Editing a nanobody against aspartate 1-decarboxylase

The starting design is a nanobody that sits on aspartate 1-decarboxylase with all three of its binding loops, CDR1, CDR2 and CDR3, in contact. The structures and effects on binding described here are a prediction model's presumably reasonable guesses, and none has been measured.

Target sequence: MRWVLRSKIHKATVTRTDLHYIGSITIDEDLLERVGLWPGEKVLIVSNTTGMRLETYVITGRRGSGEVCMNGASAHLIKAGEEIIIMGFELTDKPIAPRVVLVDRRNAVIEYLSDE

Starting nanobody: QVQLVESGGGLVQAGGSLRLSCAASGLTQDLAVMAWFRRAPGKEREFVAAIILSNGNTYYADSVKGRFTISRDHAKNTVSLQMNSLRPEDTAVYYCAATDEVFFDLLDDEDFYKYWGQGTRVTVSA

Folding the sequences together gives this model.
Amino acid sequence: MRWVLRSKIHKATVTRTDLHYIGSITIDEDLLERVGLWPGEKVLIVSNTTGMRLETYVITGRRGSGEVCMNGASAHLIKAGEEIIIMGFELTDKPIAPRVVLVDRRNAVIEYLSDE
Amino acid sequence: QVQLVESGGGLVQAGGSLRLSCAASGLTQDLAVMAWFRRAPGKEREFVAAIILSNGNTYYADSVKGRFTISRDHAKNTVSLQMNSLRPEDTAVYYCAATDEVFFDLLDDEDFYKYWGQGTRVTVSA
């Protein structure tokens, strides 16, 4: 079995940080559904702005809000206004086609991508 | 509570320069955007400039592009507005504003900003 990319949100903008909340990333529920990420799922986050990488888990944000909020300790590492990539992986013994979206500056989906 | 304190206002002749400064204190969350607005006598408050604190990207009203520069200072949550080639129509009370969110299409909307300073007066004489 191999860890393979299953979900990717490409070029999202961090809209807010919350230093005092439990460590997580809040993501607009519509975005989660479009790429197949579950609430509570572990994600890898990479900043295109700084090169920072971290792992955290997903919590649901208000549908249609465009919200992407770094919570808790992750808010020290990735700040509002940074451009990030959010990736979810699956352990599988078969090839899968990942669900990848490109978003605009409002975190609205521009297109679906087939690229790993 | 969050406080924004402006400084640097005053009287200057047309063609002159001033530098305004704004410092934020009392924060419970990181600020994301700081901006300048201004209100001329008898007019509504209008957008001047904004800066995204995390990356330094700047945005300007058309009326000030090329003459004004907003910048981040080394001190956290402190910004400056360098105003060059000042004109009598730049006469206004200048307000510092801030918010903890980034939505790029709202940077020039005064209702987007959560925190406001008391303002500093700039008078440009002919």

Numbering is sequential along each chain, with no antibody scheme. In CDR1, Thr28 and Gln29 hydrogen-bond to the target's Asp18 to His20 stretch, and Asp30 pairs with target Lys79. In CDR2, Ser54 and Tyr59 hydrogen-bond to target Ala80 and Arg105, respectively. CDR3 joins the backbone of its Val102 to that of target Thr15, while neighboring side chains meet target Thr13, Arg16, Arg105 and Arg106. Each trial edits the best design so far, called the parent.

What does N55S do in CDR2? It is predicted to be neutral, and the parent stays. Asn55 only grazes target Gly81, and the shorter serine makes no lasting contact, so there seems to be little to lose.

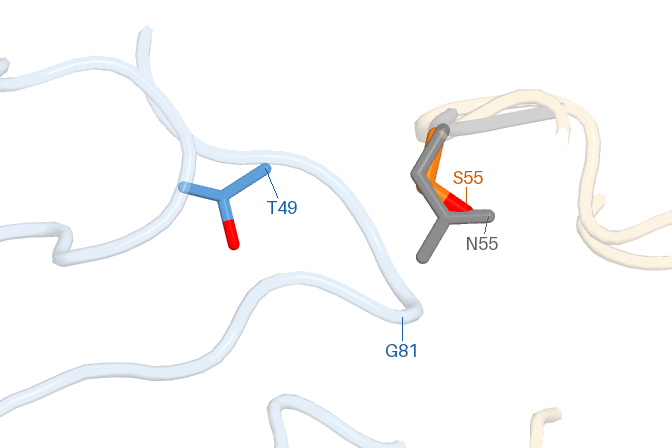
N55S near target Thr49 and Gly81, with the old side chain in gray, the new one in orange and target residues in blue. Here and below, any dashes link polar atoms that lie close in one sampled model; only those that persist from model to model count as bonds in the text.

How does I52Y fare in the same loop? The variant is a far poorer predicted binder and is dropped. Ile52 lightly brushes target Ala80 and Gly81, whereas with tyrosine the model cannot place the nanobody reliably. The larger ring may lack room, though there are no dependable contacts to confirm this.

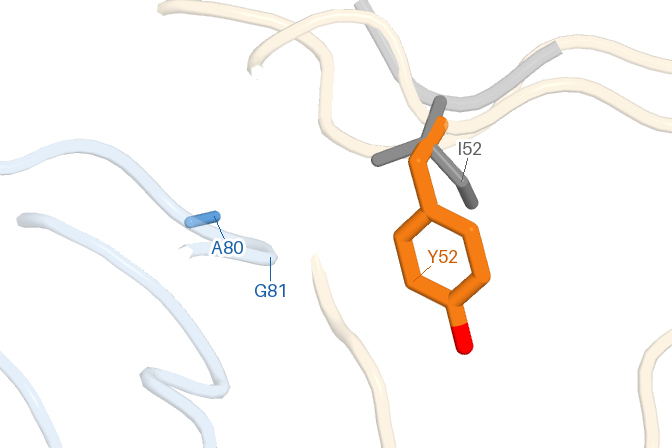
I52Y with target Ala80 and Gly81.

What about S54Y, also in CDR2? This edit is expected to hurt and is not kept. Serine's hydrogen bond to the backbone of target Ala80 gives way to a ring lying against target Thr49 and Lys79 through Glu82. CDR3 gains some packing too, but binder Gln29 loses its hold on target Asp18 and Leu19. The added packing apparently does not repay the lost hydrogen bonds.

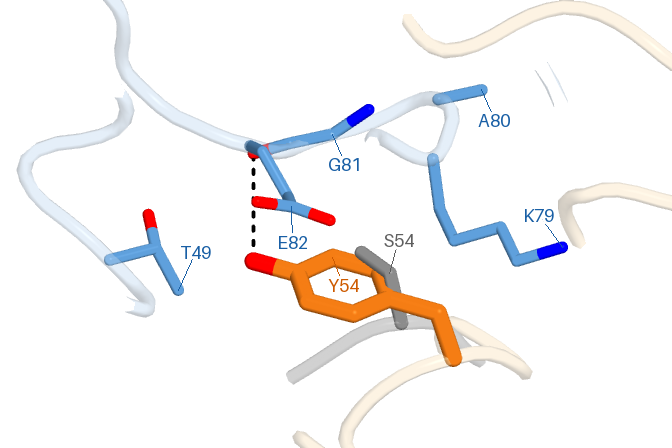
S54Y with target Thr49 and Lys79 through Glu82.

What happens with F104E in CDR3? The predicted effect is positive, and this variant becomes the parent. Phe104 rests against target Thr13 and Arg105. Glutamate gives up the threonine but stays against the arginine and adds a salt bridge to it. Matching that positive charge seems to outweigh both the lost packing and the disappearance of binder Tyr59's hydrogen bond to the same arginine.

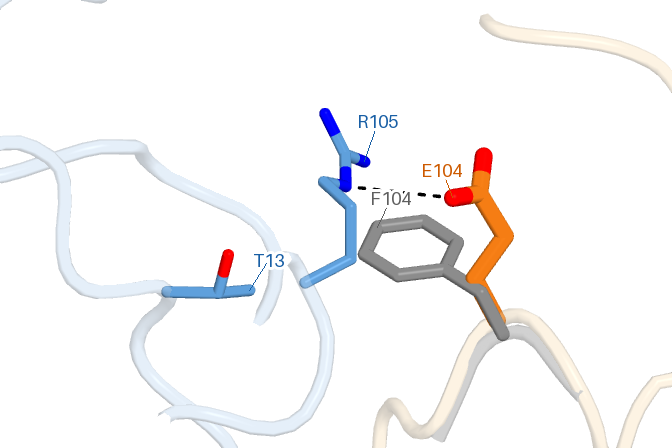
F104E with target Thr13 and Arg105.

And D105G, next along the loop? It is predicted to be deleterious, so the aspartate stays. Binder Asp105 lies against target Arg106 and forms a salt bridge with it, while glycine hardly reaches it. Binder Glu104 picks up a backbone hydrogen bond to that arginine, which appears to be too little to replace the charge pair.

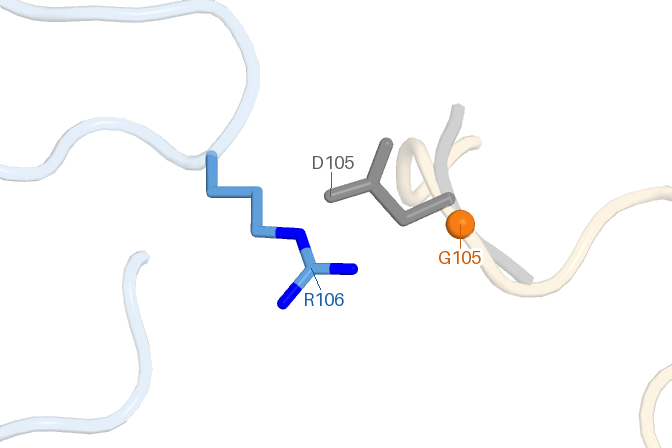
D105G with target Arg106.

Does Y59L in CDR2 make a difference? Predicted binding is about the same, and the parent is retained. In this parent, Tyr59 only skims target Arg105, so leucine's lack of a stable contact probably costs little.

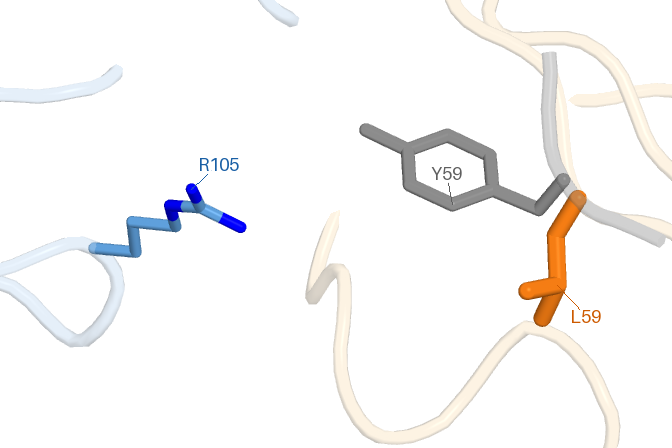
Y59L with target Arg105.

How does CDR1 respond to Q29T? The variant is less likely to bind, by the model, and is set aside. Gln29 lies against target Asp18 and hydrogen-bonds to it and to the backbone of target Leu19. The shorter threonine keeps none of this. Binder Thr28 also loses its backbone hydrogen bond to target His20, and binder Asp30 trades its salt bridge with target Lys79 for a hydrogen bond to target Thr17. Glutamine's reach may hold this whole stretch in place.

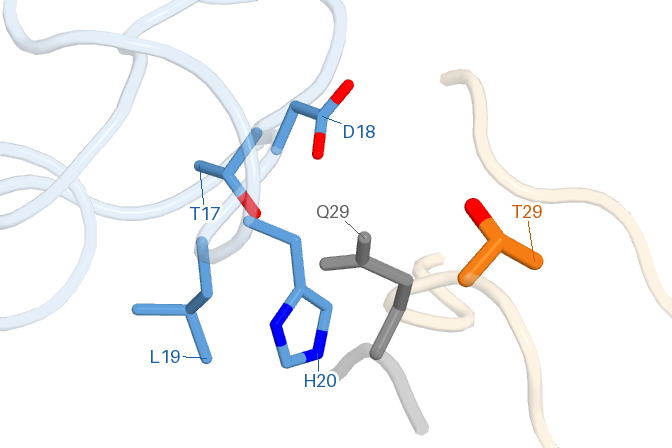
Q29T with target Thr17, Asp18, Leu19 and His20.

What comes of E101H in CDR3? The predicted effect is negative, and the parent stands. Glutamate and histidine both lean on target Arg16, so the contacts do not explain the result. Losing a negative charge beside an arginine is one possible cause.

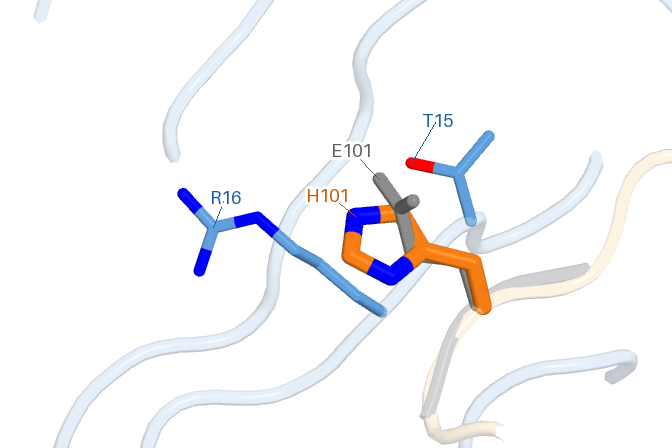
E101H with target Thr15 and Arg16.

What if CDR2 carries S54R? The edit is expected to hurt greatly and is discarded. Where serine bonds to the backbone of target Ala80, arginine leaves no trustworthy model of the complex. A long, charged side chain may be unable to fit where a small hydroxyl does.

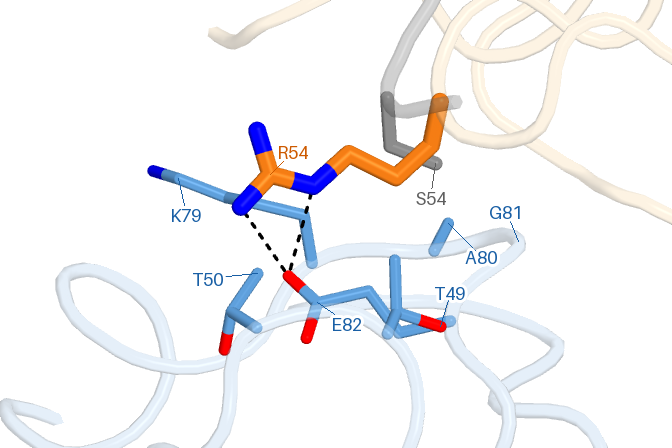
S54R with target Thr49, Thr50 and Lys79 through Glu82.

Where does D30W in CDR1 lead? It gives a better predicted binder, which becomes the parent and carries F104E along. Aspartate's salt bridge with target Lys79 is gone, but tryptophan settles against target Leu19 and Lys79 and hydrogen-bonds to the backbone of target Ala75. Its broad ring plausibly suits the leucine and the hydrocarbon part of the lysine, while its ring NH can donate to a backbone carbonyl.

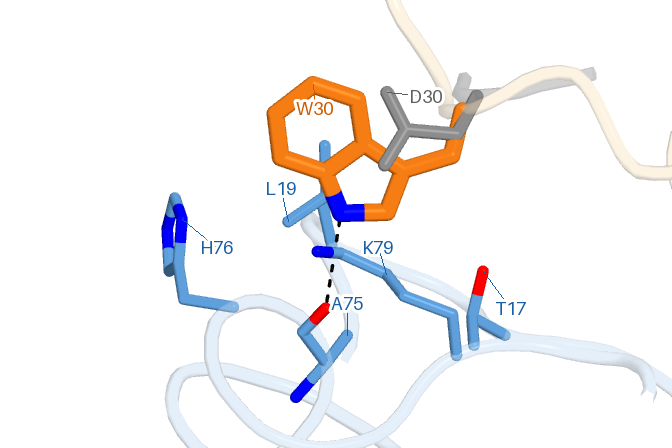
D30W with target Thr17, Leu19, Ala75, His76 and Lys79.

How does S54D in CDR2 compare with this parent? It is predicted to be strongly deleterious, and serine is kept. The parent's hydrogen bond to target Ala80 gives way to a complex too uncertain to interpret. With aromatic, positive and negative replacements all faring worse, the likely preference is for a small, uncharged side chain that can bond to the target backbone.

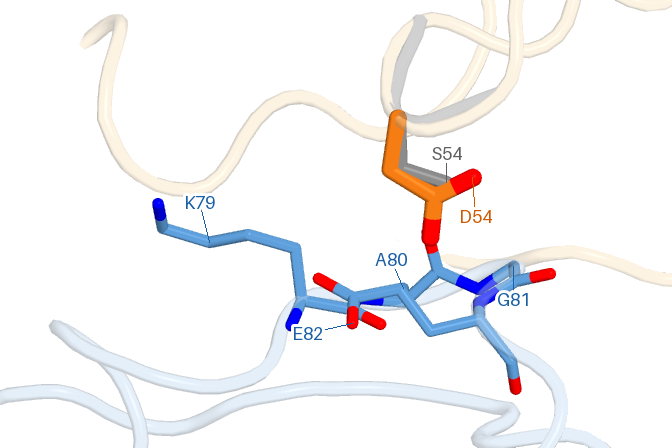
S54D laid onto the parent's pose, with target Lys79 through Glu82.

What is the effect of F103W in CDR3? It is expected to help, and it joins F104E and D30W in the parent. Phe103 rests on target Thr15 and Arg106 at this stage. Tryptophan keeps those contacts and extends to target Gly66, suggesting that the larger ring covers the patch more fully.

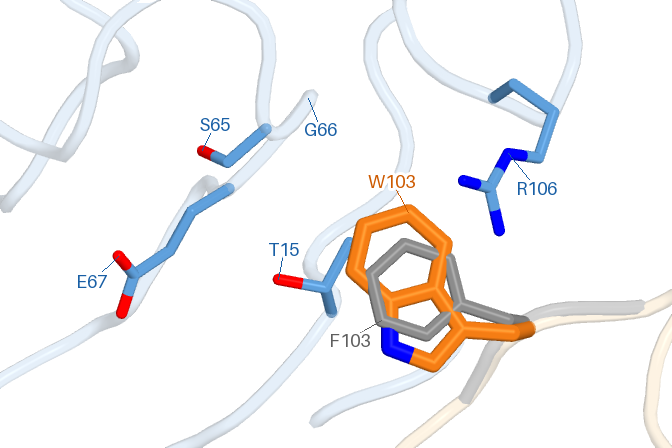
F103W with target Thr15, Ser65, Gly66, Glu67 and Arg106.

Does L106R, further along CDR3, change anything? The predicted effect is neutral, and the edit is not carried forward. The binder's Leu106 makes only glancing contact with the target's Arg106, and the new arginine finds no steady partner. It may point into solvent, where the like charges can stay apart.

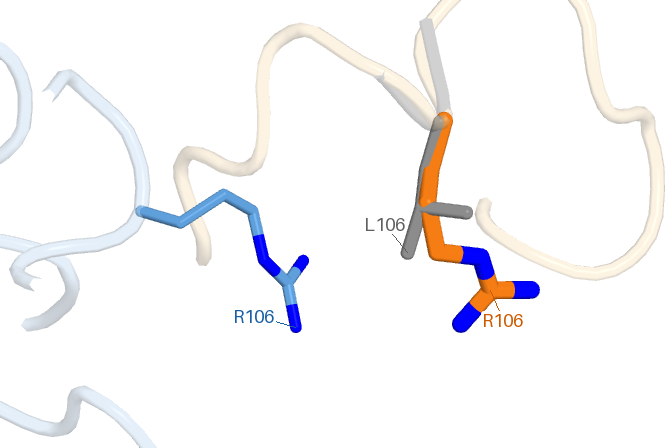
The binder's L106R edit with the target's Arg106.

What follows from Q29D in CDR1? By the model, this variant is far less likely to bind, so glutamine remains. Aspartate loses the contacts with target Asp18 and Leu19. Binder Thr28 also loses its bond to target His20, and binder Trp30 lets go of target Ala75 and Lys79. Like threonine, aspartate is probably too short, and repulsion from target Asp18 may add to the damage.

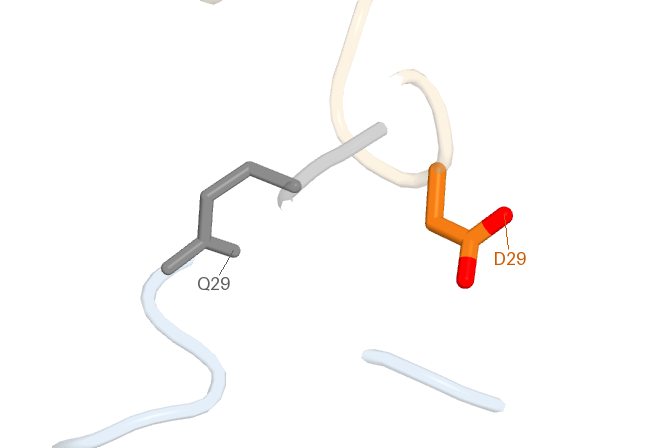
Q29D, with the parent laid onto the variant's pose.

How does W103Y play out in CDR3? It yields a poorer predicted binder, and tryptophan stays. Tyrosine keeps the contact with target Thr15 but not those with Gly66 and Arg106. As with phenylalanine, a single ring seems to span less of this surface.

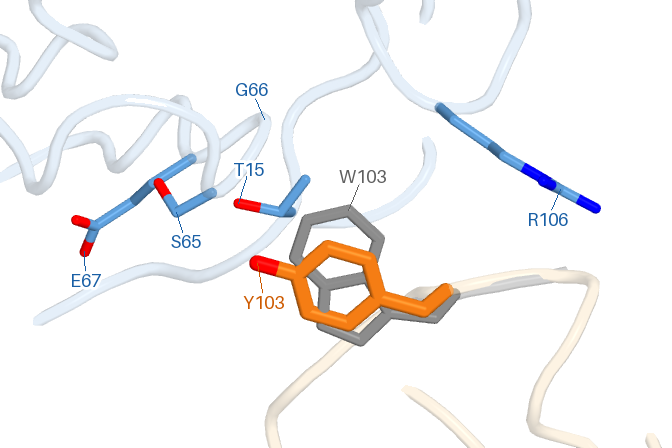
W103Y with target Thr15, Ser65, Gly66, Glu67 and Arg106.

The best design overall is D30W/F103W/F104E, a far better predicted binder than the start, with a confidently modelled interface.

Final nanobody: QVQLVESGGGLVQAGGSLRLSCAASGLTQWLAVMAWFRRAPGKEREFVAAIILSNGNTYYADSVKGRFTISRDHAKNTVSLQMNSLRPEDTAVYYCAATDEVWEDLLDDEDFYKYWGQGTRVTVSA

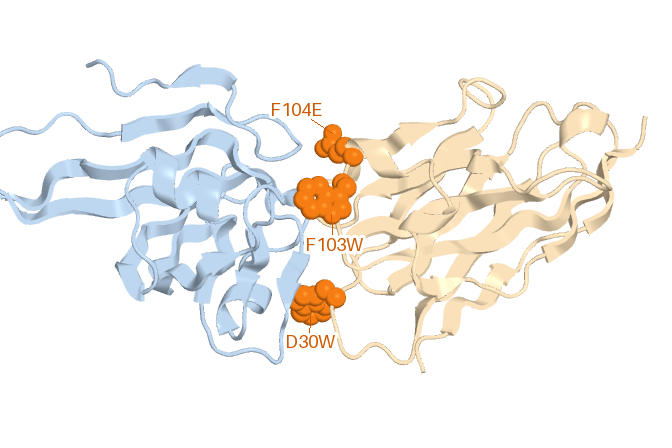
The whole final complex, with the target in pale blue, the binder in pale orange and the D30W/F103W/F104E side chains as orange spheres.

In CDR3, the predictions favor acidic side chains at binder positions 101, 104 and 105, facing target Arg16, Arg105 and Arg106, respectively. They also favor tryptophan at 103, spanning target Thr15, Gly66 and Arg106, beside the backbone pairing of binder Val102, which no trial tests. In CDR1, they favor glutamine at 29 to reach target Asp18 and Leu19, and tryptophan at 30 to cover target Leu19 and Lys79, even at the price of a salt bridge. In CDR2, they favor a small serine at 54, bonded to the backbone of target Ala80.

Binder positions 55, 59 and 106 each tolerate the one edit tried, although Asn55 does hydrogen-bond to the backbone of target Gly81 in the final model. The changes to avoid, by these predictions, are a bulky ring at 52, bulk or charge at 54, shorter side chains at 29, a smaller ring at 103, and removal of the acids that face the target's arginines.